Redesigning a nanobody against a DUF1876 domain-containing protein

The target was a DUF1876 domain-containing protein. The site considered here lay mainly across its beta strands and took in a loop and part of a helix.

Target sequence: MPHTTEWRVRLHLFEDDDGTTKAHVVLDTGTTALTGHGTAHCHPADANVPEIGDELAAGRALRNIAQRLLNTAERDIEDTGAPRPGTRQATGWPM

Starting nanobody sequence: EVQLVESGGGVVQPGGSLRLSCVASRISRFPDVMAWYRQTPGNQRDWLATIVINGDATYADSVKGRFTVSRDNAKNTVYLQMNSLRPEDTALYYCRDDENDYWGQGTLVTVSS

Every structure and binding outcome described here was predicted by computation, and none was measured. Residues are numbered sequentially along each chain, not by an antibody scheme. Each step made changes to the template, meaning the best binder so far, within its recognition loops CDR1, CDR2 and CDR3.

The first step made V33T in CDR1. The starting design had no reliable placement on the target, so the partners of V33 were unknown. Modeling suggested that the change loosened binding. The variant could not be placed either, leaving no contacts to explain the result, and valine was retained.

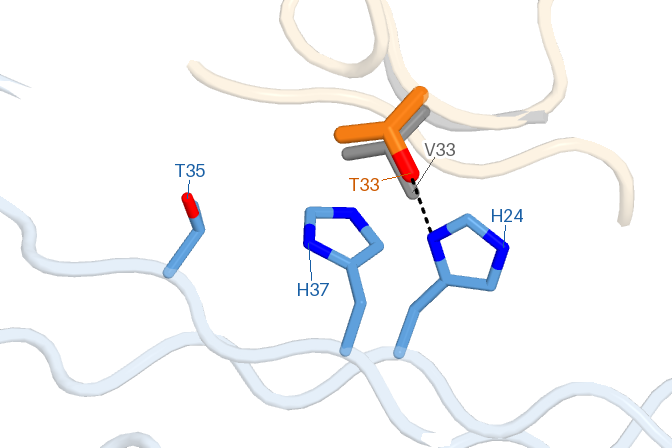
V33T is shown with the old side chain in gray, the new one in orange, and target H24, T35 and H37 in blue. Here and below, any dashes link polar atoms that lie close in one sampled model; the description keeps to bonds found in a majority of the models.

Step 2 made T58N in CDR2, where the threonine likewise had no known partners. This variant was predicted to bind far more tightly and became the template. It took up a definite position, with N58 lying against target V26 and D28 and hydrogen bonding to D28. The amide may have reached a partner that the shorter threonine could not.

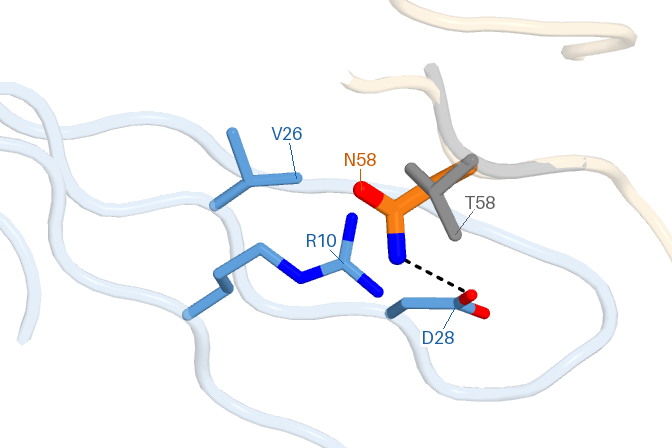
T58N is shown with target R10, V26 and D28.

Step 3 made D32S+V52I+N54R+N58S. Binder D32 had formed a salt bridge with target K22 and a hydrogen bond to H24. Binder V52 had rested on target H12, which N54 grazed, and N58 had engaged target V26 and D28. Compared with the template, the variant showed a large loss of predicted affinity and was dropped. It had no dependable binding position. Removing polar anchors was a plausible cause, but no single change could be blamed.

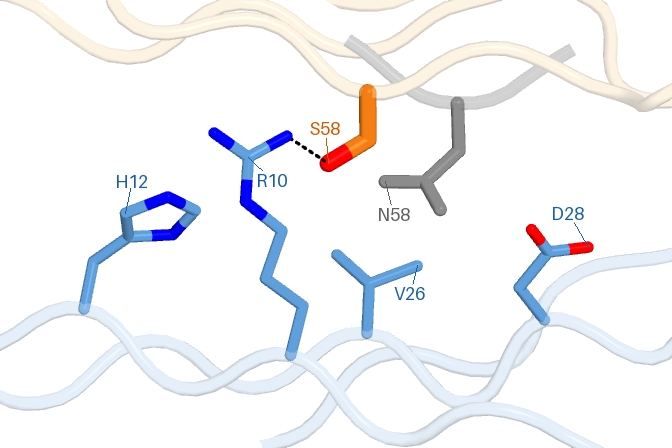
N58S is shown with target R10, H12, V26 and D28.

Step 4 made R29K+D32N. Both old residues had sat near target K22, R29 as a like charge and D32 as a salt bridge partner. The computed result was poorer binding, so the template stood. The binder shifted, K29 paired with target D16, and N32 lay against target F14 instead of K22 and H24. The charge of D32 may have helped position the binder, though it was not tested alone.

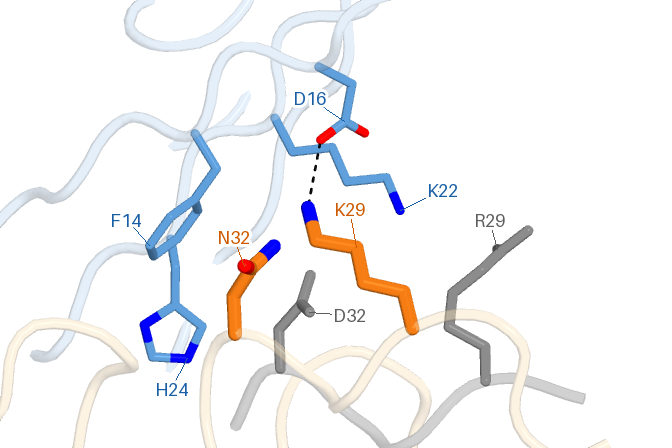
R29K+D32N is shown with target F14, D16, K22 and H24.

Step 5 made N58Y+Y59V. Binder N58 had contacted target V26 and D28, while Y59 only brushed D28. According to the model, the pair probably enhanced recognition greatly, and both were carried forward. Y58 lay against target R10 and V26 and hydrogen bonded to H12, whereas V59 made no lasting contact. Elsewhere, binder V33 and D98 gained contacts with target H37, and E99 formed a salt bridge with target K22. Tyrosine seemed the likelier contributor, since its ring can cover a strand surface while its hydroxyl bonds, but the changes were not separated.

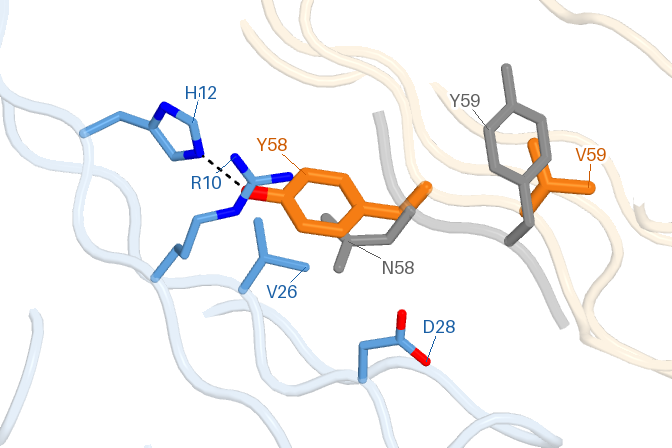
N58Y+Y59V is shown with target R10, H12, V26 and D28.

Step 6 made T50I+D101E. Binder T50 had grazed target A33, and D101 in CDR3 had paired with target R68. Predicted binding was essentially unchanged, and the template was kept. I50 reached target V26 and E101 preserved the salt bridge, suggesting that either acid could serve there.

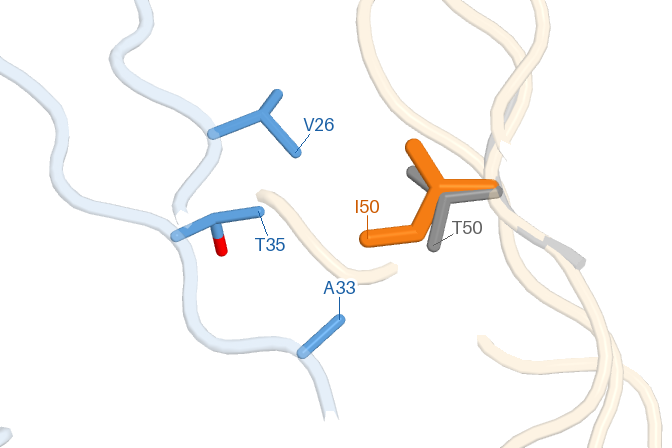
T50I is shown with target V26, A33 and T35.

Step 7 made D56H+R96H+D98E+E99S. Binder D56 had leaned on target H12, and R96 had no regular partner. D98 had hydrogen bonded to target T35 and H37, and E99 had engaged target K22 and H24. The modeled complex indicated looser binding, and the set was discarded. H56 gained a hydrogen bond to target R10 and H96 remained free, but E98 lost the bond to target H37, and S99 only skimmed target H24 and H37. Losing the salt bridge to K22 may have contributed.

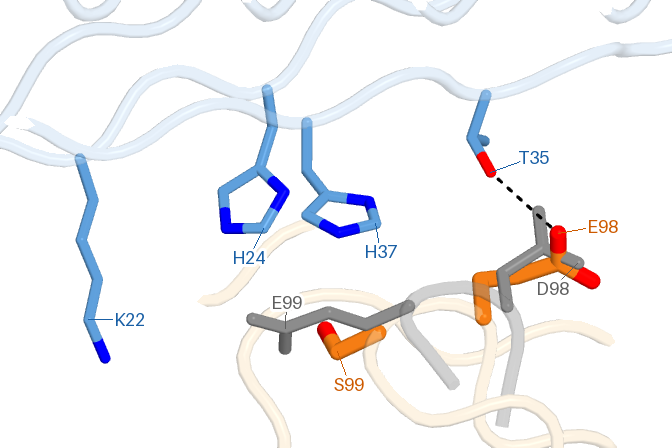
D98E+E99S is shown with target K22, H24, T35 and H37.

Step 8 made V59F+D98E. Binder V59 had no stable contact, while D98 had bonded to target T35 and H37. The variant was expected to bind about as tightly as the template and was not adopted. F59 brushed target D28, and E98 kept the hydrogen bonds, so the longer acid appeared tolerable.

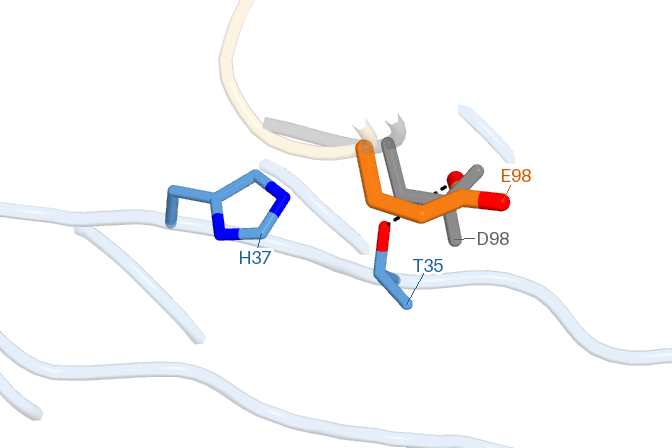
D98E is shown with target T35 and H37.

Step 9 made R29K alone, replacing an arginine that lay close to target K22. Relative to the template, predicted affinity showed no real change, and arginine stayed. Lysine left a positive charge beside K22, presumably preserving much the same electrostatics.

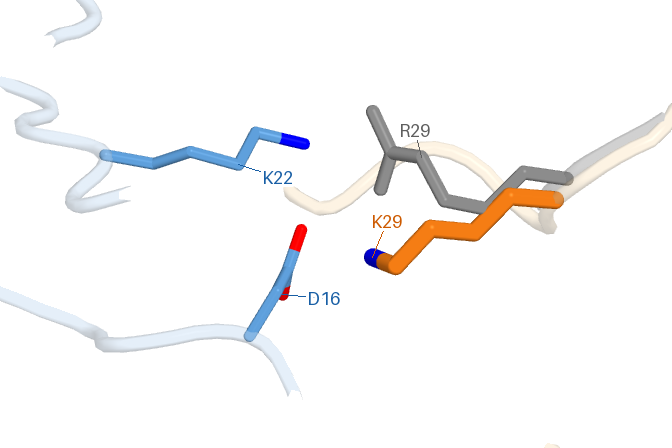
R29K is shown with target D16 and K22.

Step 10 made R29K+V33T+N54F+D56N. Binder R29 had been near target K22, V33 against target H24 and H37, N54 against target F14, and D56 against target H12. The prediction was much poorer binding, and the variant was set aside. No trustworthy complex emerged to explain it. V33T, which puts a hydroxyl in place of a methyl group, had been unfavorable in the first step, but its share here was unknown.

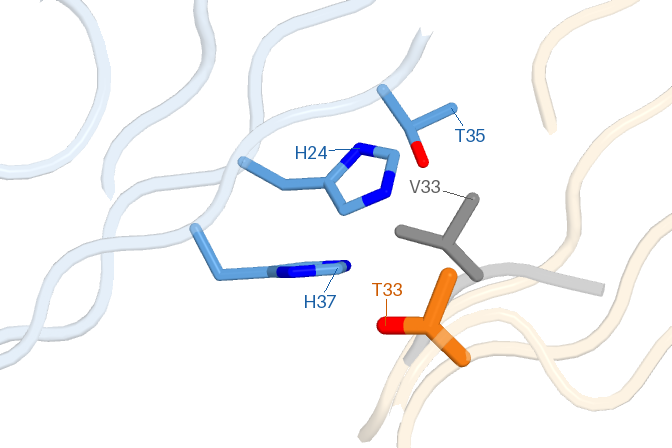
V33T is shown with target H24, T35 and H37.

Step 11 made F30L+T50I+D98E+D101E. Binder F30 had no persistent contact, T50 had grazed target A33, D98 had bonded to target T35 and H37, and D101 had paired with target R68. In the model, this combination probably enhanced recognition, and it became the template. I50 met target V26, E98 rested on target T35 and kept the backbone hydrogen bond with H37, and E101 retained its salt bridge. L30 stayed clear of the target. The other changes had all appeared in neutral variants, so the contacts did not readily explain the gain.

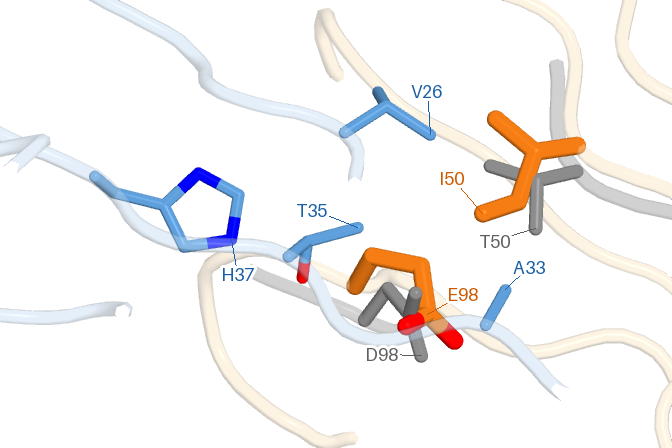
T50I+D98E is shown with target V26, A33, T35 and H37.

Step 12 made R29K+Y58S+E98D+E101D. In the new template, binder R29 paired with target D16, Y58 engaged target R10, H12 and V26, E98 met target T35 and H37, and E101 paired with target R68. Predicted binding was severely impaired, and the changes were rejected. K29 still paired with target D16 and D98 bonded to target T35, but S58 touched only target D28, and D101 lost target R68. Removal of the aromatic ring was a likely contributor, though not isolated.

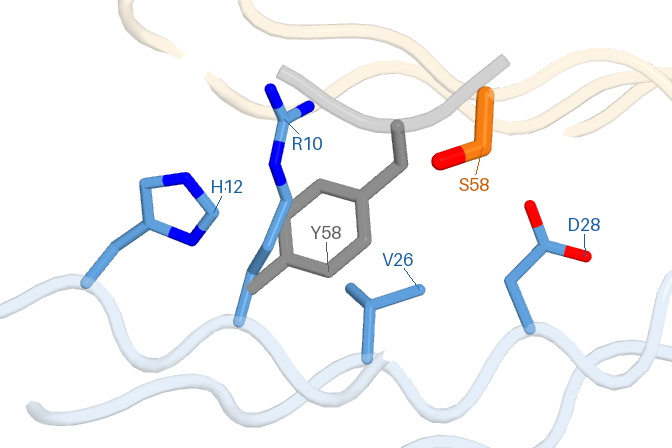
Y58S is shown with target R10, H12, V26 and D28.

Step 13 made V52Y+D56Q+E99W+E101Q. Binder V52 had nestled against target H12 and F14, while D56, E99 and E101 had formed salt bridges with target R10, K22 and R68, respectively. Modeling pointed to far looser binding, so the template remained. The variant could not be placed with confidence. Neutralizing the acids and adding bulky rings could each have disrupted the fit.

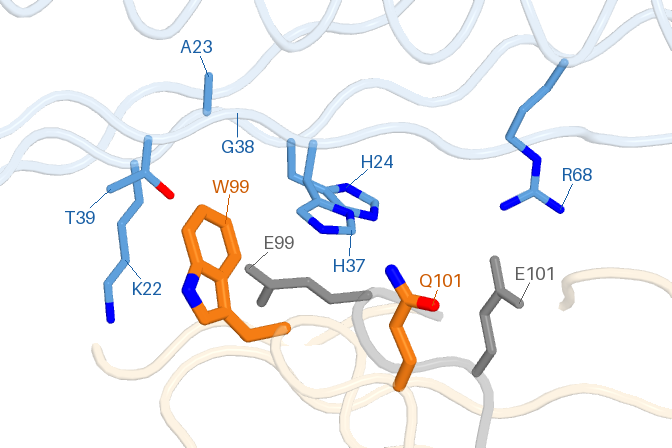
E99W+E101Q is shown with target K22, H24, H37 and R68.

Step 14 made D56G, at the aspartate that paired with target R10 and leaned on H12. This variant was predicted to bind much less tightly and was dropped. Glycine scarcely reached H12. Binder N54 gained a hydrogen bond to that histidine, but both N54 and V52 left target F14. The aspartate probably supplied charge pairing and helped hold CDR2 in shape, which flexible glycine could not do.

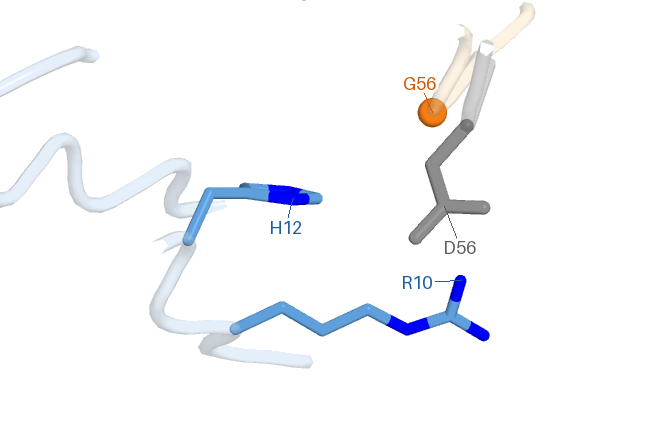
D56G is shown with target R10 and H12.

Step 15 made E99D, at the glutamate that paired with target K22 and lay against H24 and H37. Against the template, the variant showed a loss of computed affinity, and glutamate was kept. D99 hydrogen bonded to target H24 and still touched H37, but the salt bridge disappeared, as did the backbone hydrogen bond between binder E98 and target H37. With the charge unaltered, the shorter reach was the likely cause.

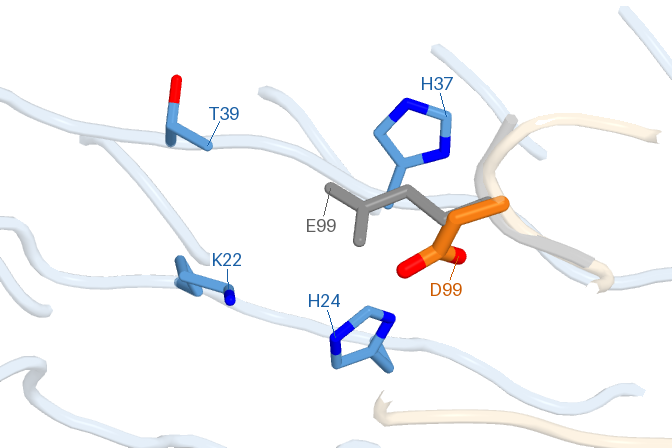
E99D is shown with target K22, H24, H37 and T39.

Step 16 made D32T+Y58K+V59P+E101D. Binder D32 had held target K22 and H24, Y58 had engaged target R10, H12 and V26, V59 had been free, and E101 had paired with target R68. The calculated outcome was far poorer binding, and nothing was carried forward. No reliable complex was found. Lost charge pairing, a lysine near target R10 and backbone strain from proline were all possible causes.

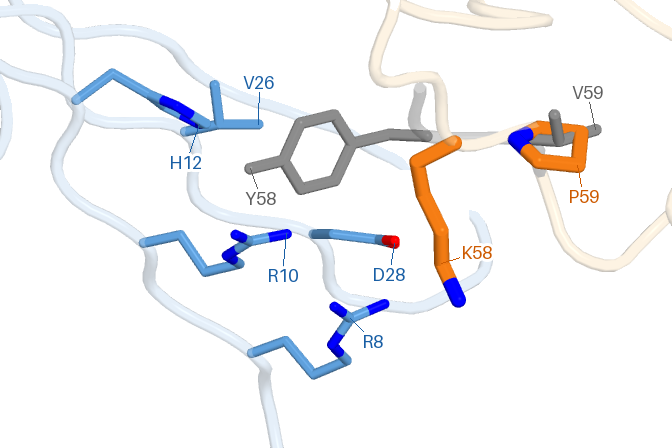
Y58K+V59P is shown laid onto the template's pose, with target R8, R10, H12, V26 and D28.

Step 17 made Y58Q alone, replacing the tyrosine that covered target R10 and V26 and bonded to H12. By the model's account, this probably impaired recognition severely, and tyrosine stayed. Q58 kept the same partners, yet the binder shifted. Its R29 lost the salt bridge to target D16, and its D32 left target H24 and approached the like charge of D16. The broad, rigid ring apparently set the binder's position in a way that a flexible amide could not.

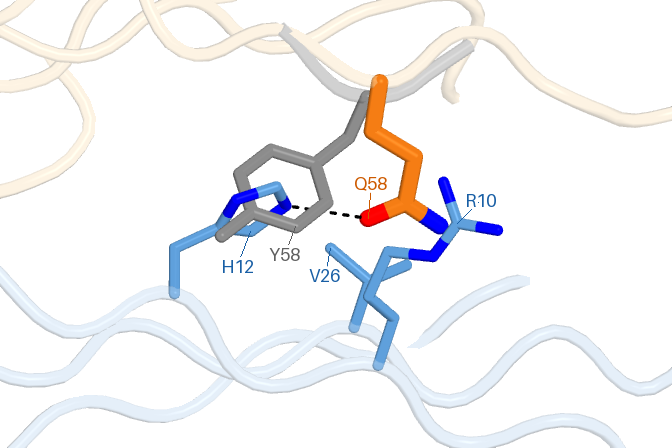
Y58Q is shown with the template laid onto the variant's pose, beside target R10, H12 and V26.

Step 18 made E99Y, again at the glutamate facing target K22, H24 and H37. Modeled binding was greatly impaired, and the change was discarded. Y99 touched only target H37, and binder E98 lost its backbone hydrogen bond there. Like the other replacements at position 99, this suggested a need for an acid long enough to reach target K22.

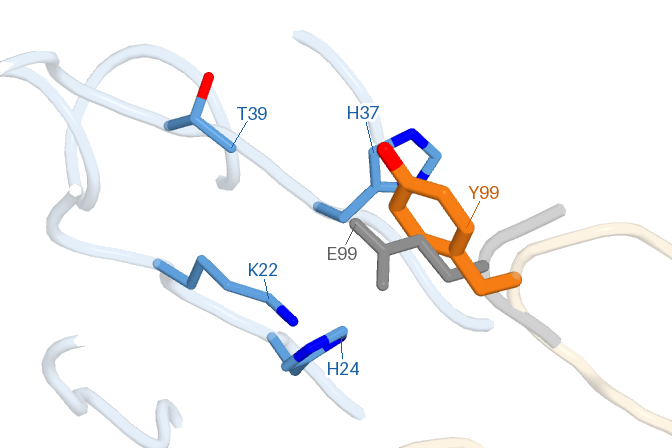
E99Y is shown with target K22, H24, H37 and T39.

The best design overall was the template from step 11. It differed from the start by F30L+T50I+T58Y+Y59V+D98E+D101E, had a confidently modeled interface, and was predicted to bind far better.

Final nanobody sequence: EVQLVESGGGVVQPGGSLRLSCVASRISRLPDVMAWYRQTPGNQRDWLAIIVINGDAYVADSVKGRFTVSRDNAKNTVYLQMNSLRPEDTALYYCRDEENEYWGQGTLVTVSS

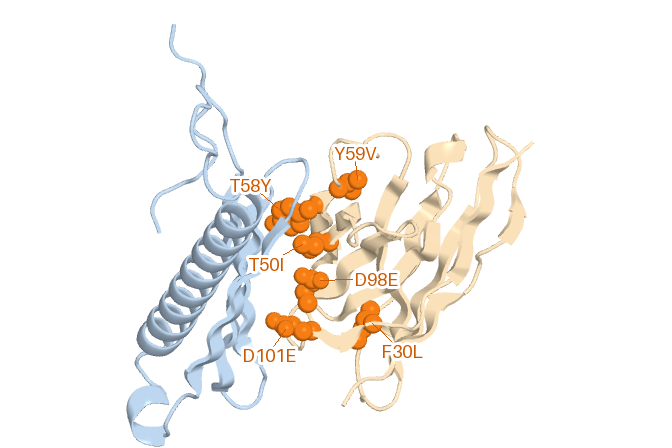
The whole final complex is shown with the target in pale blue, the binder in pale orange, and side chains that differ from the start as orange spheres.

For this target, the predictions favored a binder that combined close packing on the strands with acids facing the basic residues. The clearest preferences, each tested by a single change, were tyrosine at binder position 58 over target R10, H12 and V26, aspartate at 56 beside target R10, and glutamate at 99 reaching target K22. Combined changes gave weaker support for aspartate at 32 facing target K22 and H24, and for an acid at 101 facing target R68.

Compact hydrophobic side chains at binder positions 33, 50, 52 and 53 covered target H12, F14, H24, V26 and H37, while framework W47 and D61, never varied, met the target's loop. Binder position 29 appeared to accept arginine or lysine, 98 either acid, and 59 valine or phenylalanine. The predictions argued against removing the ring at 58, placing glycine at 56, shortening the acid at 99 or neutralizing the acids that formed salt bridges, and more tentatively against threonine at 33.